Q: What surface does the binder cover?

A: A largely helical face of a four-helix bundle copper-binding protein from Idiomarina. The structures and effects on binding are a model's plausible guesses, not measurements.

Q: Here is the target, possibly a single domain: MTNAYQEYFNSQEKLKIASSLLSRKDYRAATTCLSLARDSAKQAFNEPVLAGNAIQSFTTCSILLIATHIRCRQKLQAYEFQQESVEQLTSWLSQARTQPLEELCRYCYQLLITGCQHSRCLGHCMQQLEESGYAHEQT

And the starting minibinder, with two helices: MKFFKKQLKIFKKFYKRFKKENKKTHGISDDFFKFLDDDFKEEFDLMKIAEDIFEDFEKDKKDDKDDK

Predicted starting complex, target first:
């Protein structure tokens, strides 16, 4: 079993690589790297000592992924990442056992929602799909 | 830059509270937290990159508006 500290350090290493890739505007490679970093940060949450930093790293990766997908005109993928990230933060918020961790998670949630306001177009596109009966067809 | 920079100050405040409680609960030294603090600062720089990407996209979106 990979320990949470190893996962946290993996996420930080991949974030540094992603930073370099984003500076070169290599968005495809950055997306892959950020996805791996995001997954590693999720695993690091299991260690109480790292939970706050893990939430921060997960949120950072999520925002960068959303921005990158929007920049690459992949609006549906960006919307899906935003929704998935919101769900993860909501789950962590319900699990928070201390007030400082709860407040950290709540602010990361708010940062994700408001910091990605540029996804307003994404929400509109998804609302149009729902109004056309797309969600109905899945029943 | 303006939104993420403002929110970072609030986030840093709660992170300090989390770290303080974490030290009390788990007895972890200040030296151990130094690498976490460095990582926190580096991630702030990454948030600036996200802001730049969002700003570039909004600029391109305005140029593509049908209003013109």
């Amino acid at each position: 079993m990979t320990n949470a500290y190893q996962e946290y350090f993996n996420s930080q290493e991949k974030l540094k690589i992603a930073s370099s890739l984003l500076s070169r505007k290599d968005y495809r490679a950055a997306t892959t790297c950020l996805s791996l970093a995001r997954d590693s940060a999720k695993q690091a949450f299991n260690e109480p000592v790292l939970a706050g930093n893990a939430i921060q790293s997960f949120t950072t990766c999520s925002i960068l992924l959303i921005a990158t997908h929007i920049r690459c005109r992949q609006k549906l993928q960006a919307y899906e990442f935003q929704q998935e990230s919101v769900e993860q933060l909501t789950s962590w918020l319900s699990q928070a056992r201390t007030q400082p961790l709860e407040e950290l998670c709540r602010y990361c949630y708010q940062l994700l929602i408001t910091g990605c306001q540029h996804s307003r177009c994404l929400g509109h596109c998804m609302q149009q799909l729902e109004e056309s009966g797309y969600a109905h067809e899945q029943t | 830059m303006k939104f993420f920079k403002k929110q970072l100050k609030i986030f840093k405040k709660f992170y300090k509270r989390f770290k303080k409680e974490n030290k009390k609960t788990h007895g972890i030294s200040d030296d151990f937290f130094k690498f976490l603090d460095d990582d926190f600062k580096e991630e702030f720089d990454l948030m600036k990159i996200a802001e730049d990407i969002f700003e570039d996209f909004e600029k391109d979106k305005k140029d593509d508006k049908d209003d013109k």

How are substitutions judged?

A: Each step changes one binder residue in the reference, the best design so far. Only predicted improvements carry forward.

Q: Take F to L at position 11, where the first helix meets target Q56, L104 and C108. If built, would this variant be expected to outbind the reference?

A: Most likely, yes, and it becomes the reference. Leucine keeps L104 and C108 and trades Q56 for Y107. The smaller side chain may fit this nonpolar patch more comfortably.

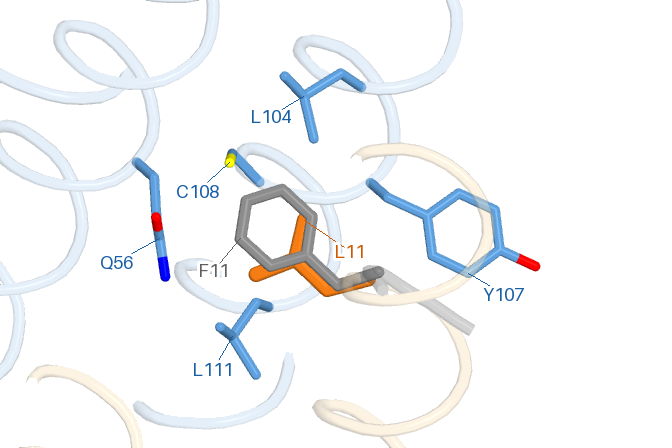
F to L at position 11 (old side chain gray, new orange), with target Q56, L104, Y107 and C108 in blue. Here and below, any dashes link polar atoms that lie close in one sampled model; the text goes by what most predictions agree on, which may be fewer bonds.

Q: Is I to V at position 28, a loop residue touching target V49, expected to increase affinity?

A: No change is expected. Valine still reaches V49, so the extra carbon seems dispensable.

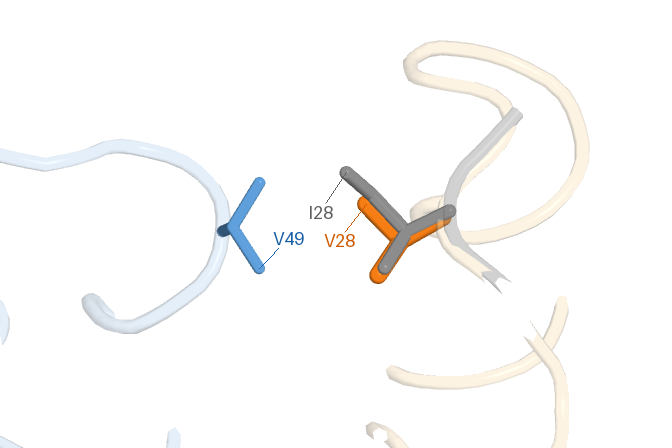
I to V at position 28, beside target V49.

Q: On the second helix, I53 touches target Y27, A67 and R71. Your call on I to Y at position 53: keep, cut or indifferent?

A: Indifferent; predicted binding is flat. Tyrosine holds A67 and R71 and swaps Y27 for T68, apparently an even trade.

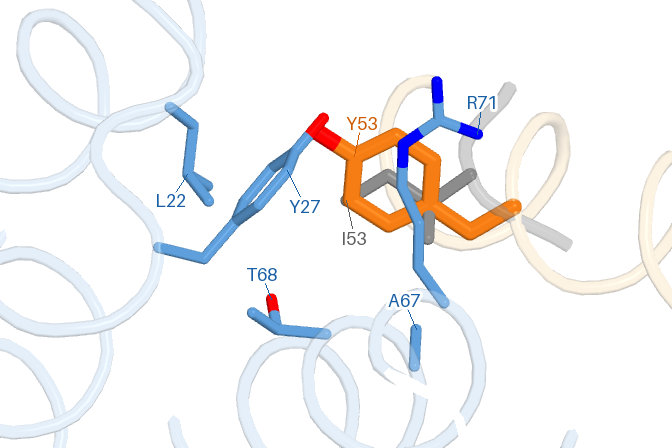
I to Y at position 53, with target Y27, A67, T68 and R71.

Q: Binder A50 only grazes target I63, L64 and A67. Does A to I at position 50 help or harm?

A: It harms predicted binding. Isoleucine makes fuller contact with I63 and L64, but its branched bulk may crowd a tight spot.

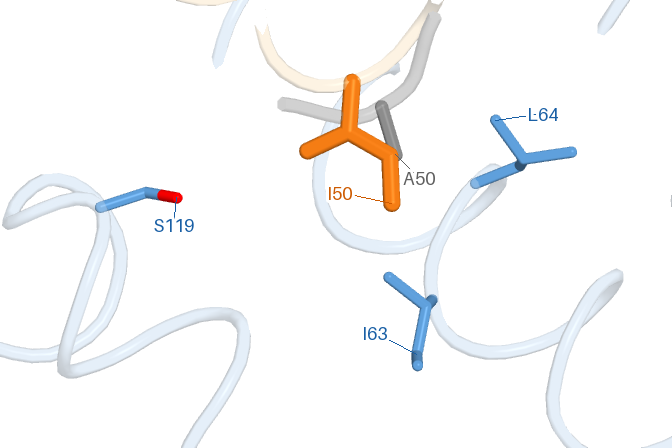
A to I at position 50, near target I63 and L64.

Q: Binder M47 lies against target T60, I63 and L111. Would M to R at position 47 beat the reference?

A: It is predicted to fall short. Arginine hydrogen-bonds to T60 and the Q56 backbone and touches T59 and I63, but loses L111. The new bonds likely fail to repay placing a charge in partly nonpolar surroundings.

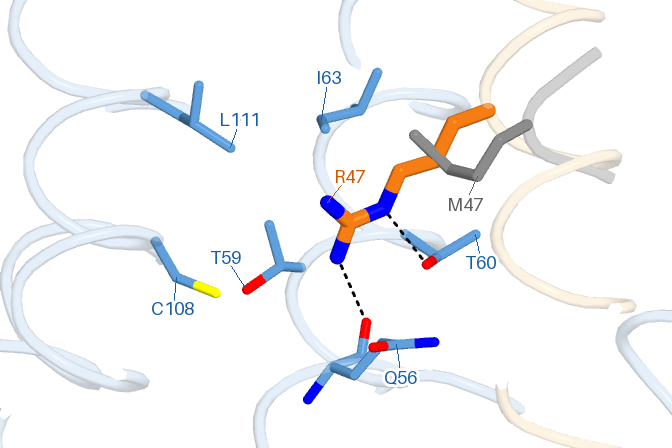
M to R at position 47, among target Q56, T59, T60, I63 and L111.

Q: Binder E43 hydrogen-bonds to target Q12, S57 and T60 and touches Q56. Should E to L at position 43 raise predicted affinity?

A: No change is expected. Leucine rests against Q56 and T60 without those bonds. Perhaps they only just offset the cost of pulling glutamate out of water.

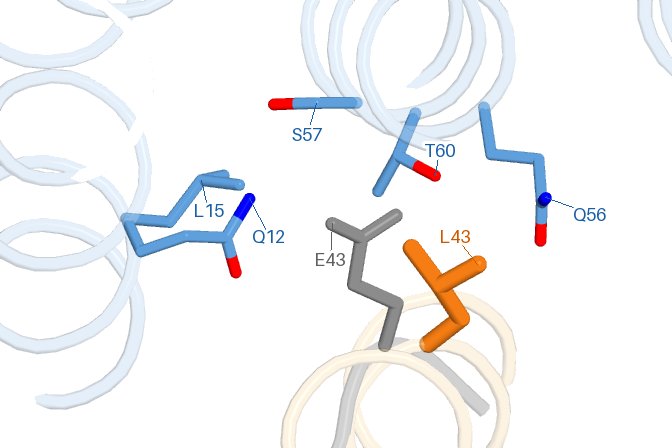
E to L at position 43, with target Q12, Q56, S57 and T60.

Q: Binder F32 contacts target Y5 and V49. Keep or cut F to Q at position 32?

A: Keep; predicted binding improves greatly, making this the reference. Glutamine has no lasting target contact, while binder Y15, R17 and F35 gain target L104, P100 and Y8, respectively, and some other contacts lapse. Removing the ring may let the helices settle better, though the contacts don't explain so large a gain.

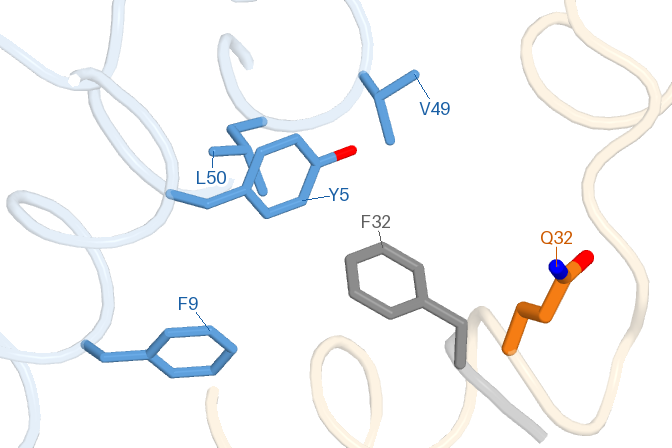
F to Q at position 32, near target Y5 and V49.

Q: Binder I10 leans on target Y107. Tell me plainly whether I to T at position 10 helps or harms.

A: Neither, in the prediction. Threonine also touches Y107, suggesting that a large hydrophobic group is unnecessary here.

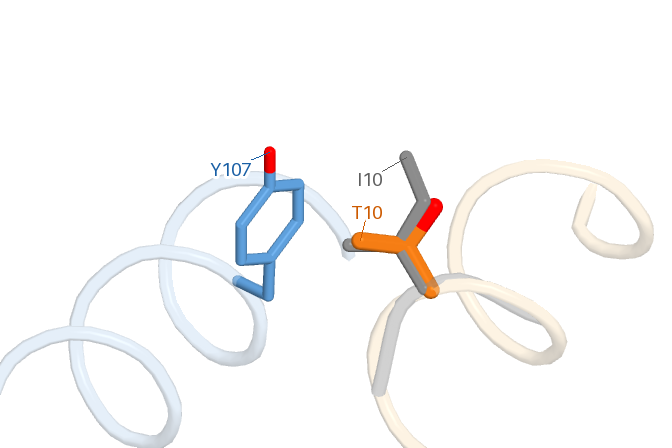
I to T at position 10, beside target Y107.

Q: Binder F54 spans target I63, A67, G115 and S119. Would F to T at position 54 be expected to outbind the reference?

A: Probably not; it is predicted to bind less well. Threonine touches only H118, and seems too small to bridge the target helices as the ring does.

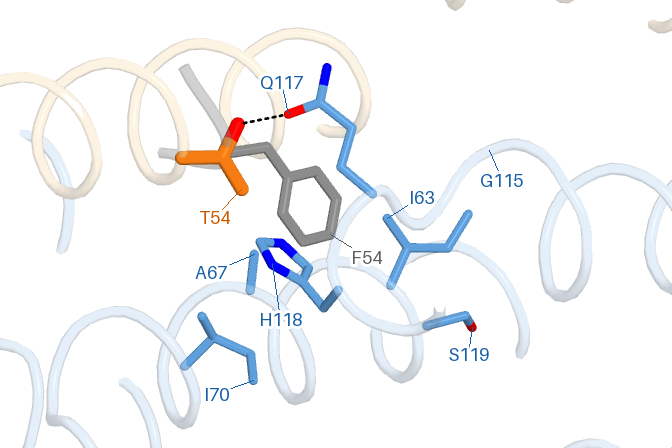
F to T at position 54, with target I63, A67, G115, H118 and S119.

Q: Binder I53 currently touches target A67 and R71. Is I to P at position 53 expected to increase affinity?

A: No, a large decrease is expected. Proline retains A67 and forms a backbone hydrogen bond to R71, but contacts shift as far away as the binder's first helix. Lacking an amide hydrogen, it probably distorts the second helix, which tyrosine need not do.

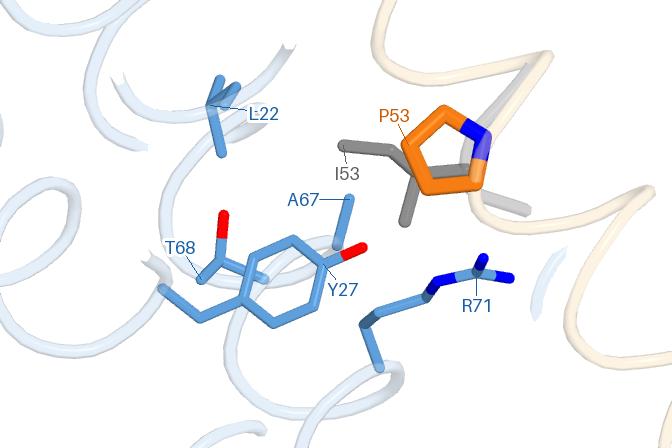
I to P at position 53, near target A67 and R71.

Q: Binder D64 forms a salt bridge with target R73. Your call on D to E at position 64?

A: Indifferent; computed binding is level. Glutamate preserves both the charge and the bridge.

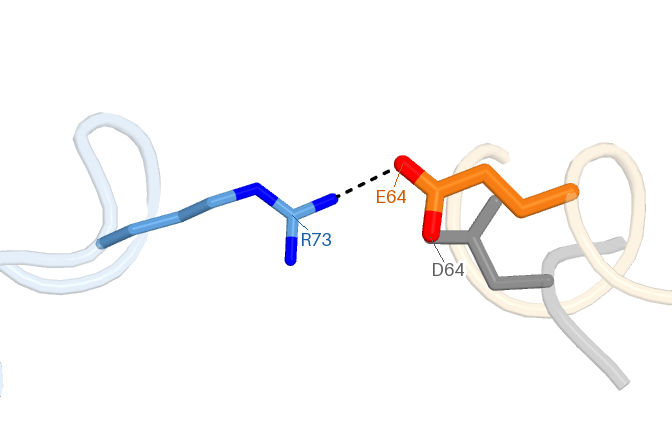
D to E at position 64, with target R73.

Q: In the binder's opening loop, F3 touches target H118. Does F to L at position 3 help or harm?

A: Neither, by the model. Leucine keeps H118 and adds T114, so a ring appears optional.

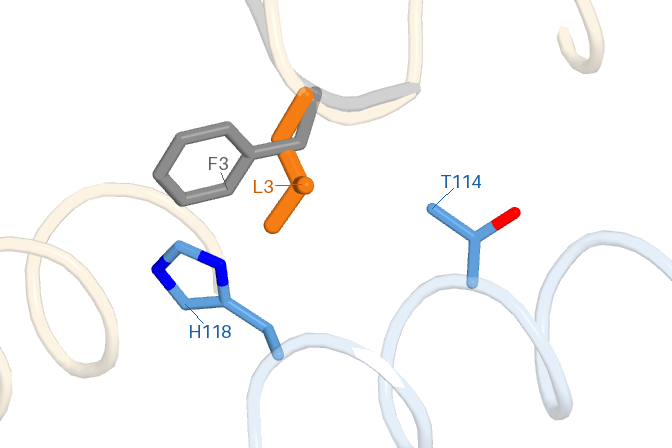
F to L at position 3, beside target T114 and H118.

Q: Binder K61 sits against target R120, both positively charged. Would K to E at position 61 beat the reference?

A: They are predicted to be about even. Glutamate turns the repulsion into a salt bridge, but water may screen charges near the binder's end.

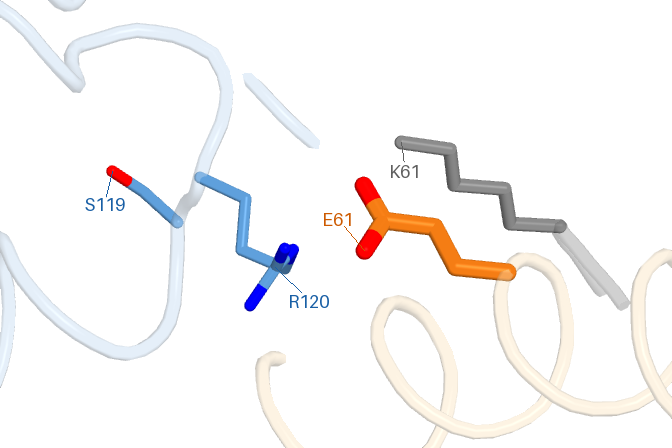
K to E at position 61, near target S119 and R120.

Q: Binder I10 still rests on target Y107. Should I to E at position 10 raise predicted affinity?

A: Yes, an increase is expected, and this becomes the reference. Glutamate keeps Y107. Binder Q7 gains a hydrogen bond to target T114 and binder F33 reaches target V49, but both also happen with threonine, without benefit. The contacts leave the gain unexplained.

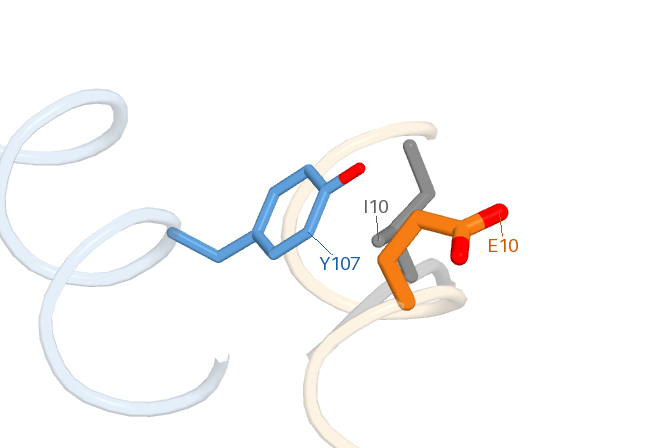
I to E at position 10, against target Y107.

Q: In this reference, binder D64 has no persistent partner. Keep or cut D to I at position 64?

A: Indifferent; predicted binding holds steady. Isoleucine finds no partner either, suggesting a peripheral position.

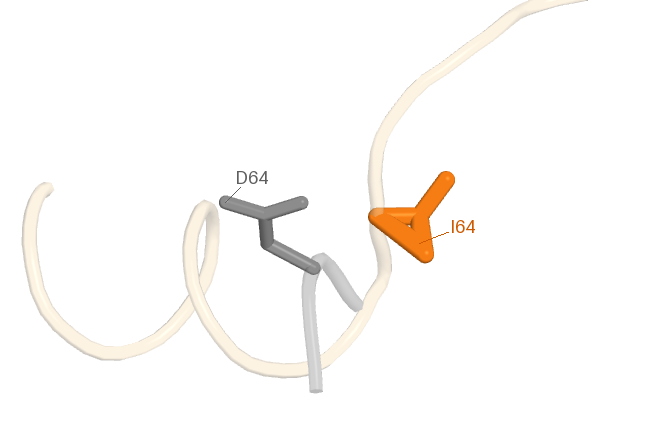
D to I at position 64, with no target residue close enough to show.

Q: Binder D60 also lacks a stable target contact now. Does D to E at position 60 help or harm?

A: Neither, as modelled. The longer side chain forms a salt bridge with target R71, perhaps too exposed to matter.

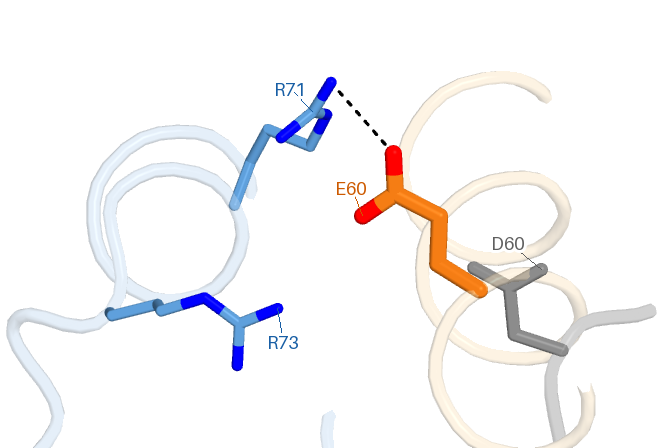
D to E at position 60, with target R71 and R73.

Q: Binder K61 remains beside target R120. Would K to E at position 61 beat the present reference?

A: Another tie is predicted. The salt bridge forms again, reinforcing the inference that this pairing contributes little.

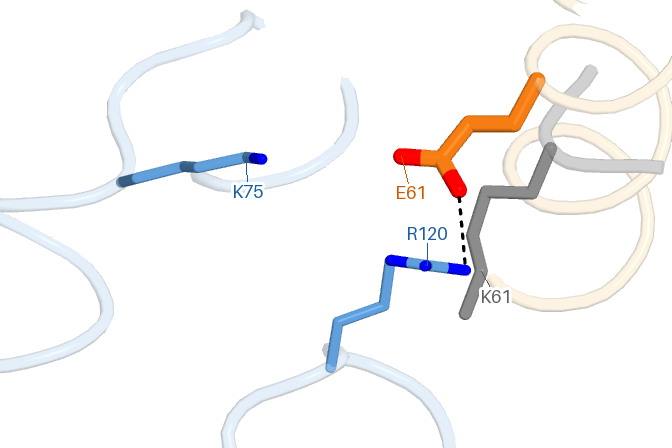
K to E at position 61, with target K75 and R120.

Q: Binder F57 touches target I70 and S119. Is F to Y at position 57 expected to increase affinity?

A: No change is expected. Tyrosine loses S119 but keeps I70, likely the more useful contact for a ring.

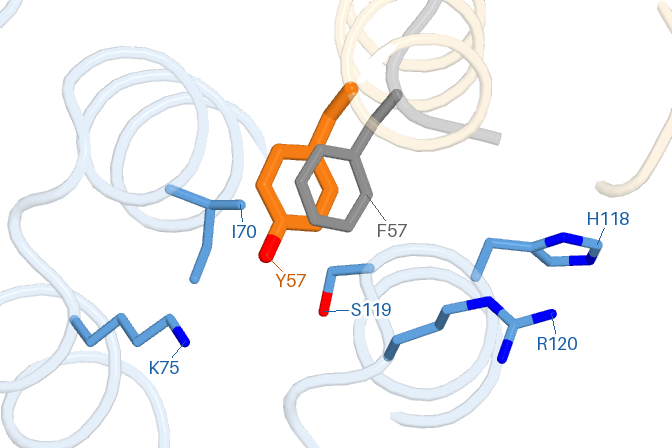
F to Y at position 57, near target I70 and S119.

Q: Binder K62 makes no regular target contact. Your call on K to F at position 62?

A: Indifferent; predicted binding is flat. Phenylalanine makes none either, so its ring presumably goes unused.

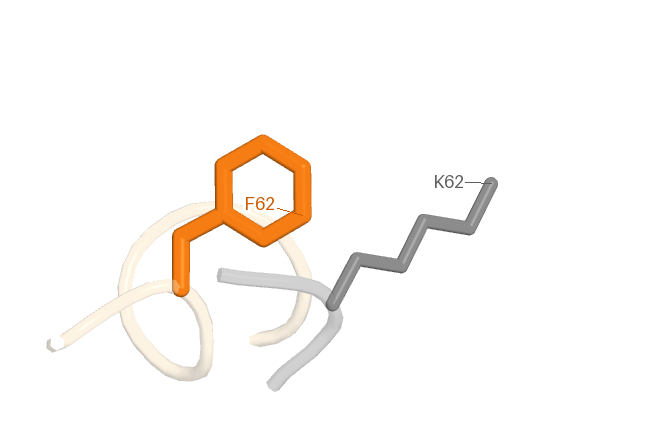
K to F at position 62, with no target residue within drawing range.

Q: Which design comes out best?

A: The one combining F to L at position 11, F to Q at position 32 and I to E at position 10. It is predicted to bind far better than the start, with a confidently modelled interface: MKFFKKQLKELKKFYKRFKKENKKTHGISDDQFKFLDDDFKEEFDLMKIAEDIFEDFEKDKKDDKDDK

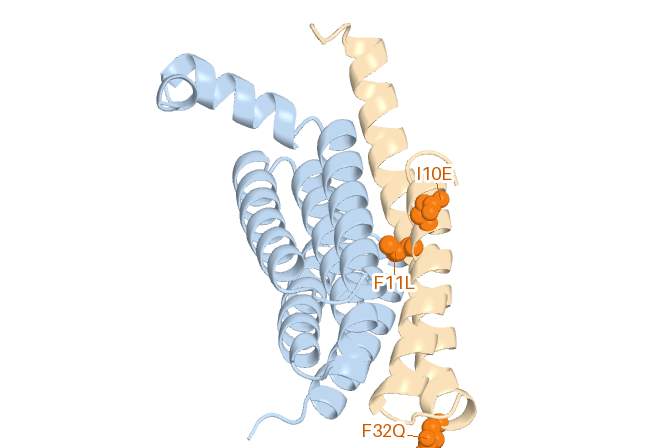
The final complex, target pale blue and binder pale orange, with changed side chains as orange spheres.

Q: What does this target want from a binder?

A: The predictions favor nonpolar contact from both helices. On the first, binder L11, F14 and F18 gather around target L104, with leucine preferred over phenylalanine at 11, while binder F4 and L8 cover target L111. Of these, only position 11 is varied. On the second, they favor flexible, uncharged methionine at 47 and a large ring at 54, both against target I63, with small alanine at 50.

They also favor glutamine over phenylalanine at binder position 32 and glutamate at 10, for less clear reasons. Hydrogen bonds from binder position 43 and salt bridges near the binder's tail bring no evident advantage. The predictions argue against a positive charge at 47, extra bulk at 50, a small side chain at 54 and, above all, proline within the helix at 53.